Nanobody substitutions against a Streptomyces PepSY domain-containing protein

Target, the PepSY domain-containing protein (possibly just one domain of it): MRRIDSEQARQIVESGQVMPREELERIAAARHPARQDVLGFEYGEDETAPGRYRFAVEVEDAAGVVWWIELNAHTGEILEEDNSANR

Starting nanobody (VHH): QVQLVESGGGLVQAGGSLRLSCAASGSDLIKYAVGWYRQAPGKQRELVAAIAGQRIKKYADSVKGRFTISRGNAKNTVYLQMNSLSVEDTAVYYCAAGPSNTVEDISNPDLIDYWGQGTQVTVSS

Here is the predicted structure of the unmutated complex.
Amino acid sequence: MRRIDSEQARQIVESGQVMPREELERIAAARHPARQDVLGFEYGEDETAPGRYRFAVEVEDAAGVVWWIELNAHTGEILEEDNSANR
Amino acid sequence: QVQLVESGGGLVQAGGSLRLSCAASGSDLIKYAVGWYRQAPGKQRELVAAIAGQRIKKYADSVKGRFTISRGNAKNTVYLQMNSLSVEDTAVYYCAAGPSNTVEDISNPDLIDYWGQGTQVTVSS
């Protein structure tokens, strides 16, 4: 995804076209249930589909593994996940 | 209460590289957004790079492509790899942490909860 800046993210959230941040975080945390600490998040735009937005979030599971999870910001569908940043 | 200690500064020739470290005591840094600021003589302190989590990173335009922020394997350490240094990079570099896990908050120096004492970087021509 192409990262969008905080002003663009605010505008997208205020427009109501994406799910609430808290719900997107809950979906991501439930994917790797345990401690469910959110370590950070960002919004992005799908590079092949202008106007389609993603929500990326990092969560820490009970074993201390950090997961990167990208969701469809409009629907909450999990699109990608990986833990390669732990290497 | 978190204490931040920077290290890795020094004198380097233009075109050279340095790696700065920021180590925390009192708490882990992984739960905070962390930033590197710099202040050159006679200038305002400016954000150079910020990180939230392990992969959410932001850079000043002047250092993009040359500097890399990262976290160490321990959750209490953050690094700034500085490549292709020039005399304009000469400054005192400060580690900053908090108040939240967002890179937006770390970009506002008035919101910063914790500052290190700074480490001098001097680039000679």

The site centres on the target's strands, around Leu39 to Glu42, Glu58, Val66 and Trp68. The nanobody's CDR2 lies against these, while CDR3 reaches across to the target's helical Ser6. Numbering runs sequentially along each chain, without an antibody scheme. All structures and binding effects here are computed, and none is measured at the bench.

Each design adds one substitution to the template, meaning the best design so far, and is compared with it.

1. E104N changes a CDR3 glutamate that rests against the target's Ser6. The design is predicted to bind more weakly, so the starting sequence remains the template. There is no reliable model of its contacts, but losing the negative charge may be the cost.

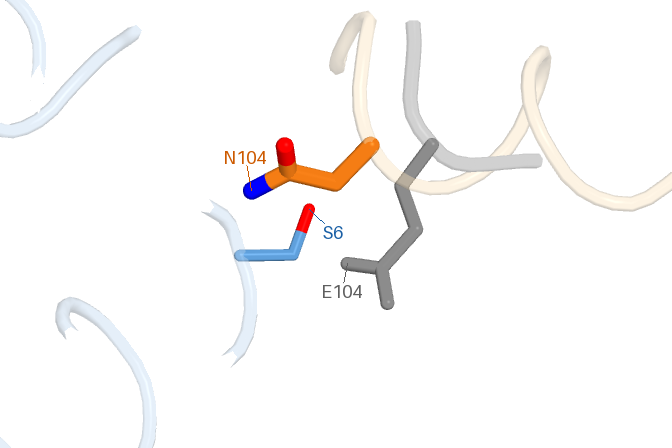
E104N beside the target's Ser6, with the old side chain gray, the new one orange and target residues blue. The close-ups each come from a single predicted structure, whose polar contacts are dashed; the text follows the consensus of the predictions, so the two can differ.

2. R55Y replaces a CDR2 arginine that forms a salt bridge with the target's Asp82, lies against Glu58, Trp68 and Ala85, and hydrogen-bonds to Glu58 through its backbone. Weaker binding is predicted, and Arg55 stays. The tyrosine's placement is uncertain, though a neutral ring presumably cannot replace a positive charge among acidic neighbours.

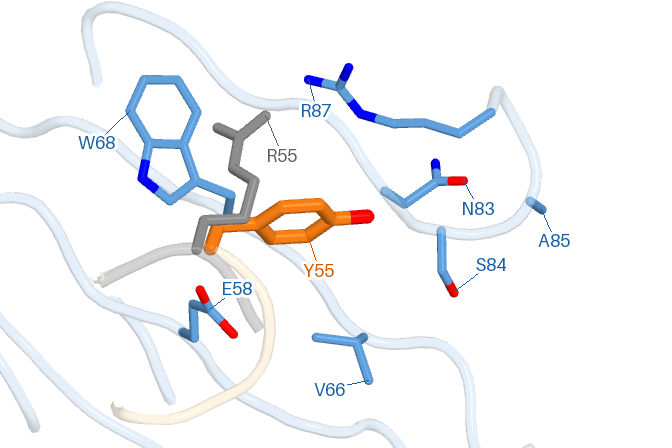
R55Y, with target residues including Glu58, Trp68 and Ala85.

3. I56P alters the CDR2 isoleucine that sits on the target's Gly40, Phe41, Glu42 and Trp68. This design is predicted to bind far more weakly and is dropped. No dependable pose emerges. Proline probably both sacrifices the isoleucine's packing and constrains the backbone.

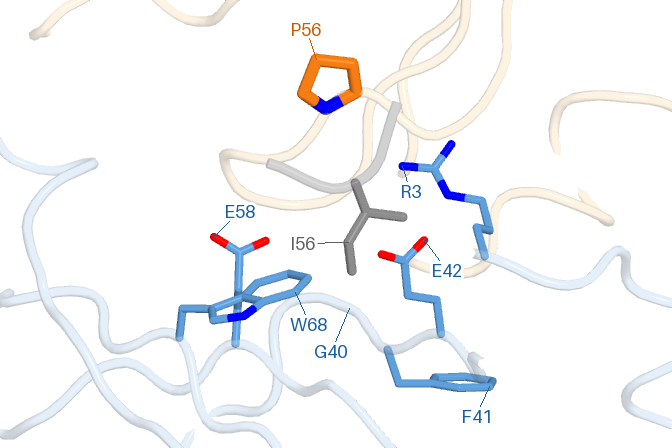
I56P overlaid on the template's pose, near the target's Gly40, Phe41, Glu42 and Trp68.

4. K58Y swaps a CDR2 lysine that only grazes the target's Arg3. Predicted binding is about the same, and the template keeps Lys58. Tyrosine also just brushes Arg3, suggesting that this position contributes little.

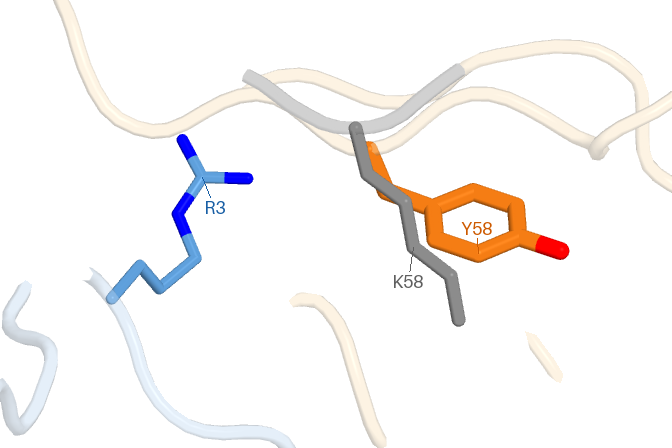
K58Y next to the target's Arg3.

5. G53L adds a side chain to a CDR2 glycine whose backbone hydrogen-bonds to the backbone of the target's Leu39. The prediction is much weaker binding, so Gly53 stays. The complex cannot be modelled with confidence, but such a close approach of two backbones likely leaves no room for leucine.

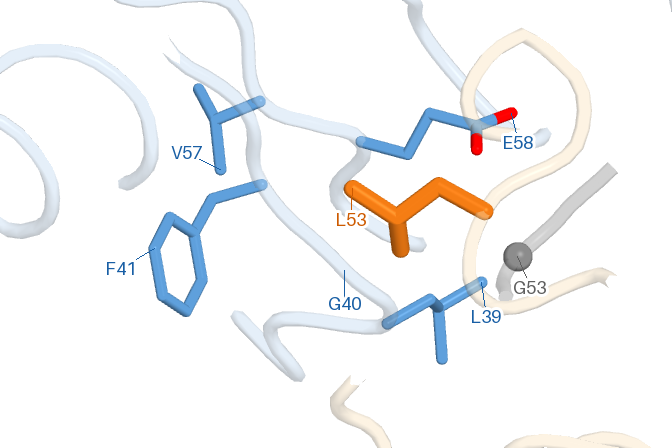
G53L overlaid on the template's pose, by the target's Leu39, Gly40 and Phe41.

6. K57Q changes a CDR2 lysine whose backbone hydrogen-bonds to the target's Arg3. The design is predicted to bind about as tightly as the template and is not adopted. Gln57 makes only glancing contact with Arg3, so neither that bond nor the lysine's charge appears essential.

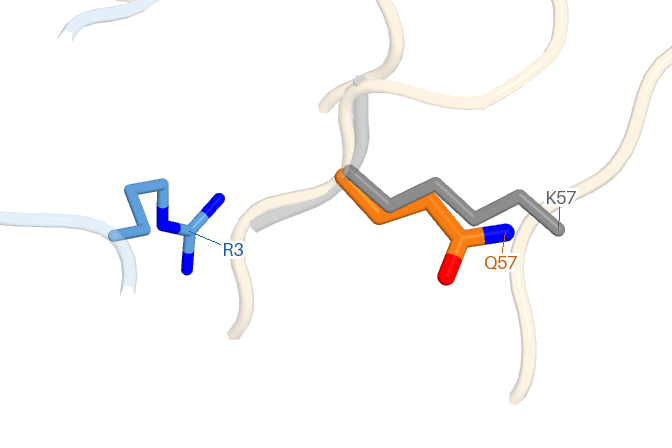
K57Q alongside the target's Arg3.

7. R55D reverses the charge of the arginine that pairs with the target's Asp82 and leans on Glu58, Trp68 and Ala85. It is predicted to bind much more weakly, and the template stands. Its contacts are unresolved. Repulsion from Glu58 and Asp82, along with lost packing, could explain why aspartate fares worse than tyrosine.

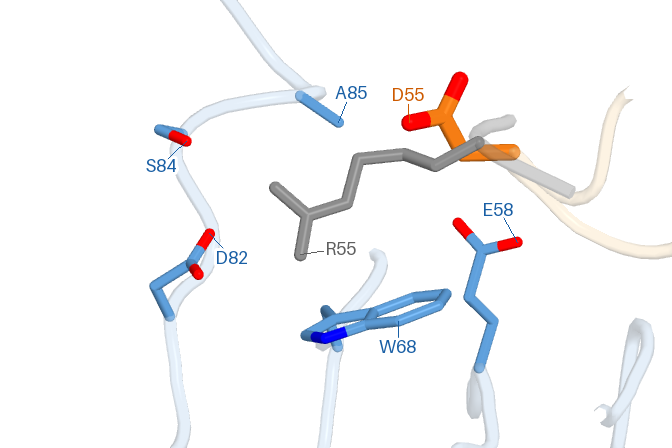
R55D overlaid on the template's pose, among the target's Glu58, Trp68 and Asp82.

8. G53F puts an aromatic ring where the glycine meets the backbone of the target's Leu39. Predicted binding falls sharply, and the substitution is set aside. There is no trustworthy pose to inspect, but crowding is again the likely cause.

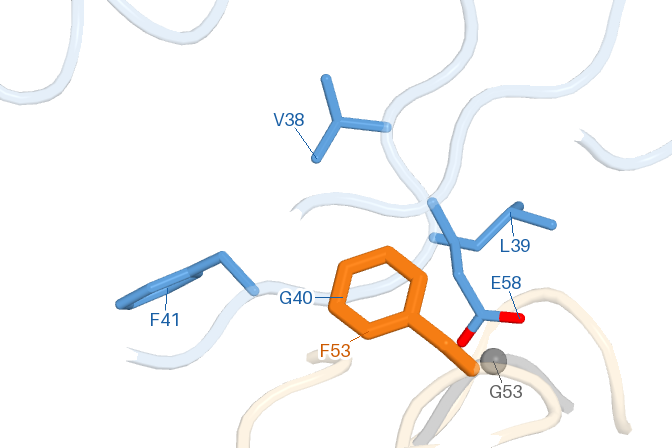
G53F overlaid on the template's pose, with the target's Val38 to Phe41 and Glu58.

9. I56K puts a charged residue in place of the isoleucine covering the target's Gly40 to Glu42 and Trp68. The design is predicted to bind far more weakly, so Ile56 remains. The lysine cannot be placed reliably. Despite the nearby Glu42, this patch seems to prefer isoleucine's branched, nonpolar shape.

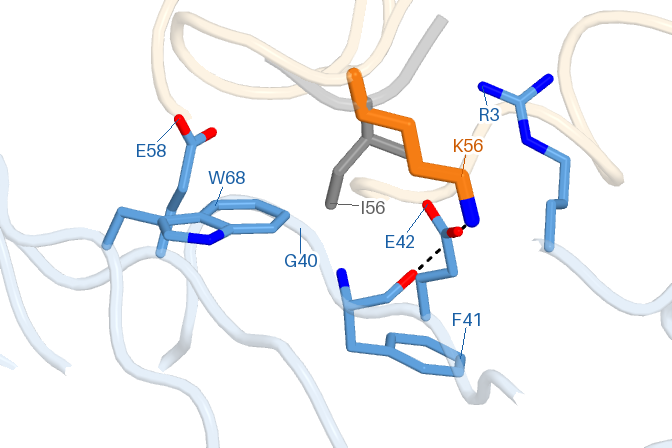
I56K near the target's Gly40, Phe41, Glu42 and Trp68.

10. G53W brings the largest side chain to the glycine bonded to the target's Leu39. Much weaker binding is predicted, and the template is unchanged. As with leucine and phenylalanine, no convincing pose results. Together they suggest that bulk keeps CDR2 off the target's strand, although small replacements are untested.

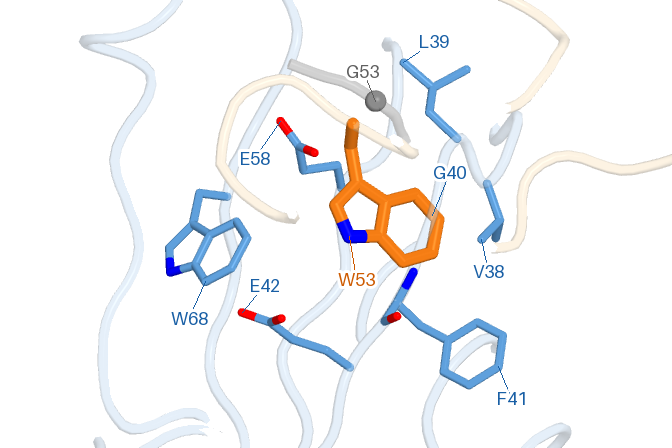
G53W overlaid on the template's pose, with the target's Val38 to Glu42 and Trp68.

11. Q54Y replaces a CDR2 glutamine that touches the target's Val66 and Ala85 and makes a backbone hydrogen bond to Glu58. This design is predicted to bind more tightly and becomes the template. Tyr54 keeps the backbone bond and lies against Leu39 and Val66, while both it and the binder's Arg55 lose contact with Ala85. The ring probably covers those two hydrophobic side chains better than glutamine can.

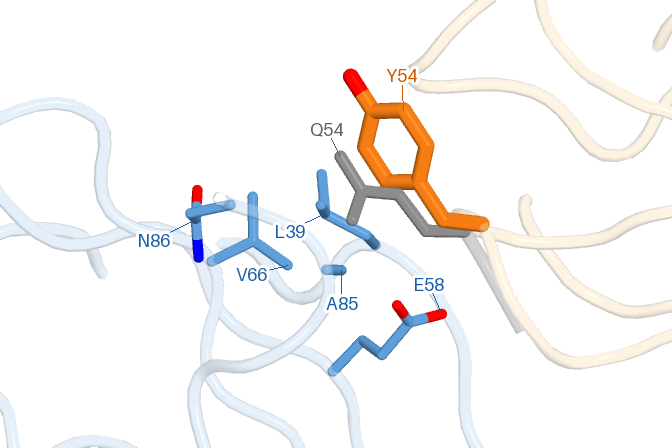
Q54Y among the target's Leu39, Glu58, Val66 and Ala85.

12. E104D shortens the CDR3 glutamate resting on the target's Ser6 by one carbon. Tighter binding is predicted, and Asp104 joins Tyr54 in the template. The aspartate forms a salt bridge with the target's Arg3, nestles against Asp5 and Ser6, and hydrogen-bonds to both the side chain and the backbone of Ser6. The shorter reach seems to put the carboxylate where these partners can share it.

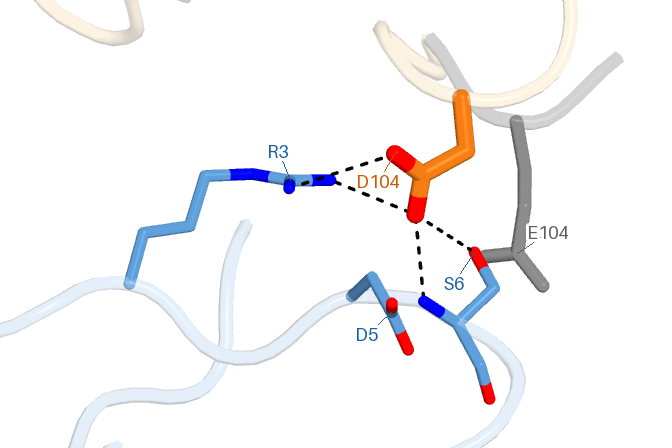
E104D with the target's Arg3, Asp5 and Ser6.

13. T102D changes a CDR3 threonine that, in the current template, only skims the target's Ser6, Arg21 and Phe41. The result is predicted to bind more tightly and is carried forward. Asp102 hydrogen-bonds to Ser6 and sits against Phe41, which the binder's Asn101 now contacts too. A second acceptor for Ser6 plausibly helps seat the loop.

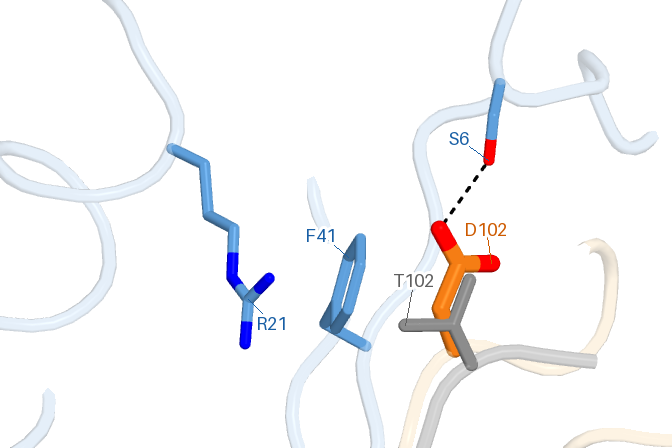
T102D with the target's Ser6, Arg21 and Phe41.

14. K31R exchanges a CDR1 lysine that touches and hydrogen-bonds to the target's Gln36. Predicted binding is essentially unchanged, so Lys31 stays. Arg31 instead forms salt bridges with the target's Asp37 and Glu60, and the binder's Asn101 gains packing against Val38. The new contacts bring no evident benefit, perhaps because they only offset the loss of Gln36.

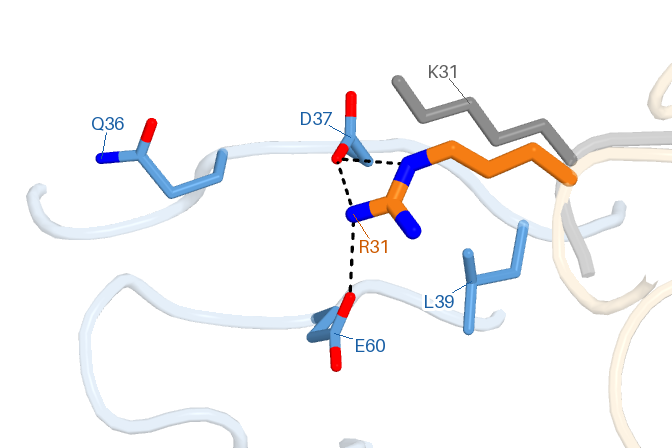
K31R near the target's Gln36, Asp37 and Glu60.

15. D104E lengthens the aspartate that pairs with the target's Arg3, touches Asp5 and hydrogen-bonds to Ser6. The design is predicted to bind more weakly and is not kept. Glu104 retains the salt bridge and packing, and the binder's Lys58 gains contact with Arg3, but Ser6 loses its hydrogen bonds to both 104 and Asp102. Charge alone is apparently not enough without the matching length.

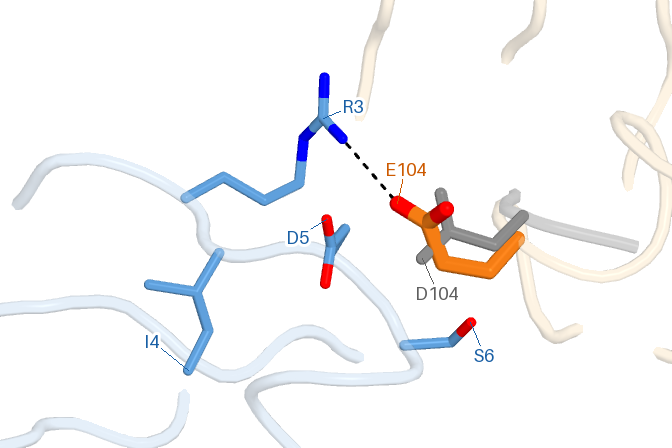
D104E beside the target's Arg3 to Ser6.

16. D104L puts a similarly shaped but nonpolar residue in place of that same aspartate, the partner of the target's Arg3, Asp5 and Ser6. Binding is predicted to be far weaker, and Asp104 stays. Leu104 merely rests on Ser6, and the binder's Asp102 loses its hydrogen bond to that serine. Giving up the salt bridge as well likely explains why leucine costs more than glutamate.

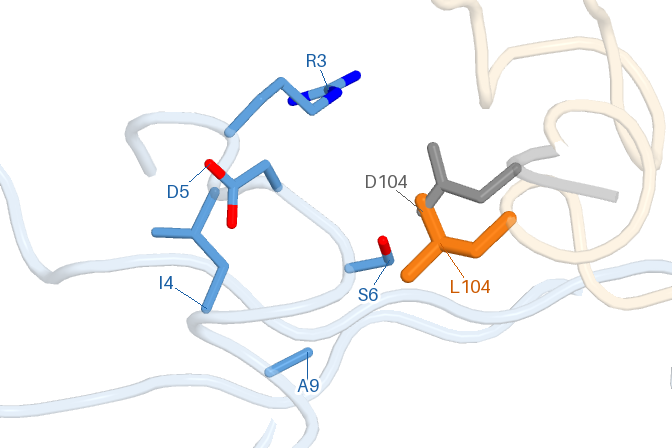
D104L beside the target's Arg3 to Ser6 and Ala9.

The best overall is design 13, which carries Q54Y, T102D and E104D. It is predicted to bind far more tightly than the start, and its interface is modelled with confidence.

Its sequence: QVQLVESGGGLVQAGGSLRLSCAASGSDLIKYAVGWYRQAPGKQRELVAAIAGYRIKKYADSVKGRFTISRGNAKNTVYLQMNSLSVEDTAVYYCAAGPSNDVDDISNPDLIDYWGQGTQVTVSS

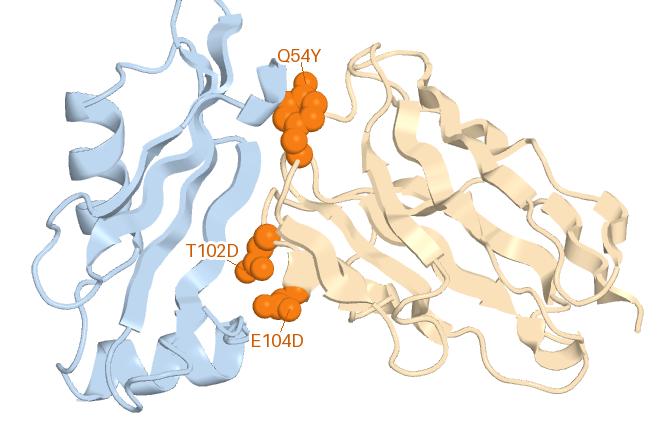
The whole final complex, with the target pale blue, the binder pale orange and the side chains from Q54Y, T102D and E104D as orange spheres.

For this target, the predictions favor a CDR2 that fits closely against the strands. That means glycine at 53 for the backbone bond to the target's Leu39, tyrosine at 54 over Leu39 and Val66, arginine at 55 by Glu58 and Asp82, and isoleucine at 56 on the patch around Phe41 and Trp68. In CDR3 they favor short acidic side chains at 102 and 104, both bonding to the target's Ser6, with 104 also pairing with Arg3.

Binder positions 31, 57 and 58 each tolerate the one substitution tried. The changes to avoid, by these predictions, are bulk at 53, a lost or reversed charge at 55, proline or lysine at 56, and a longer or uncharged side chain at 104.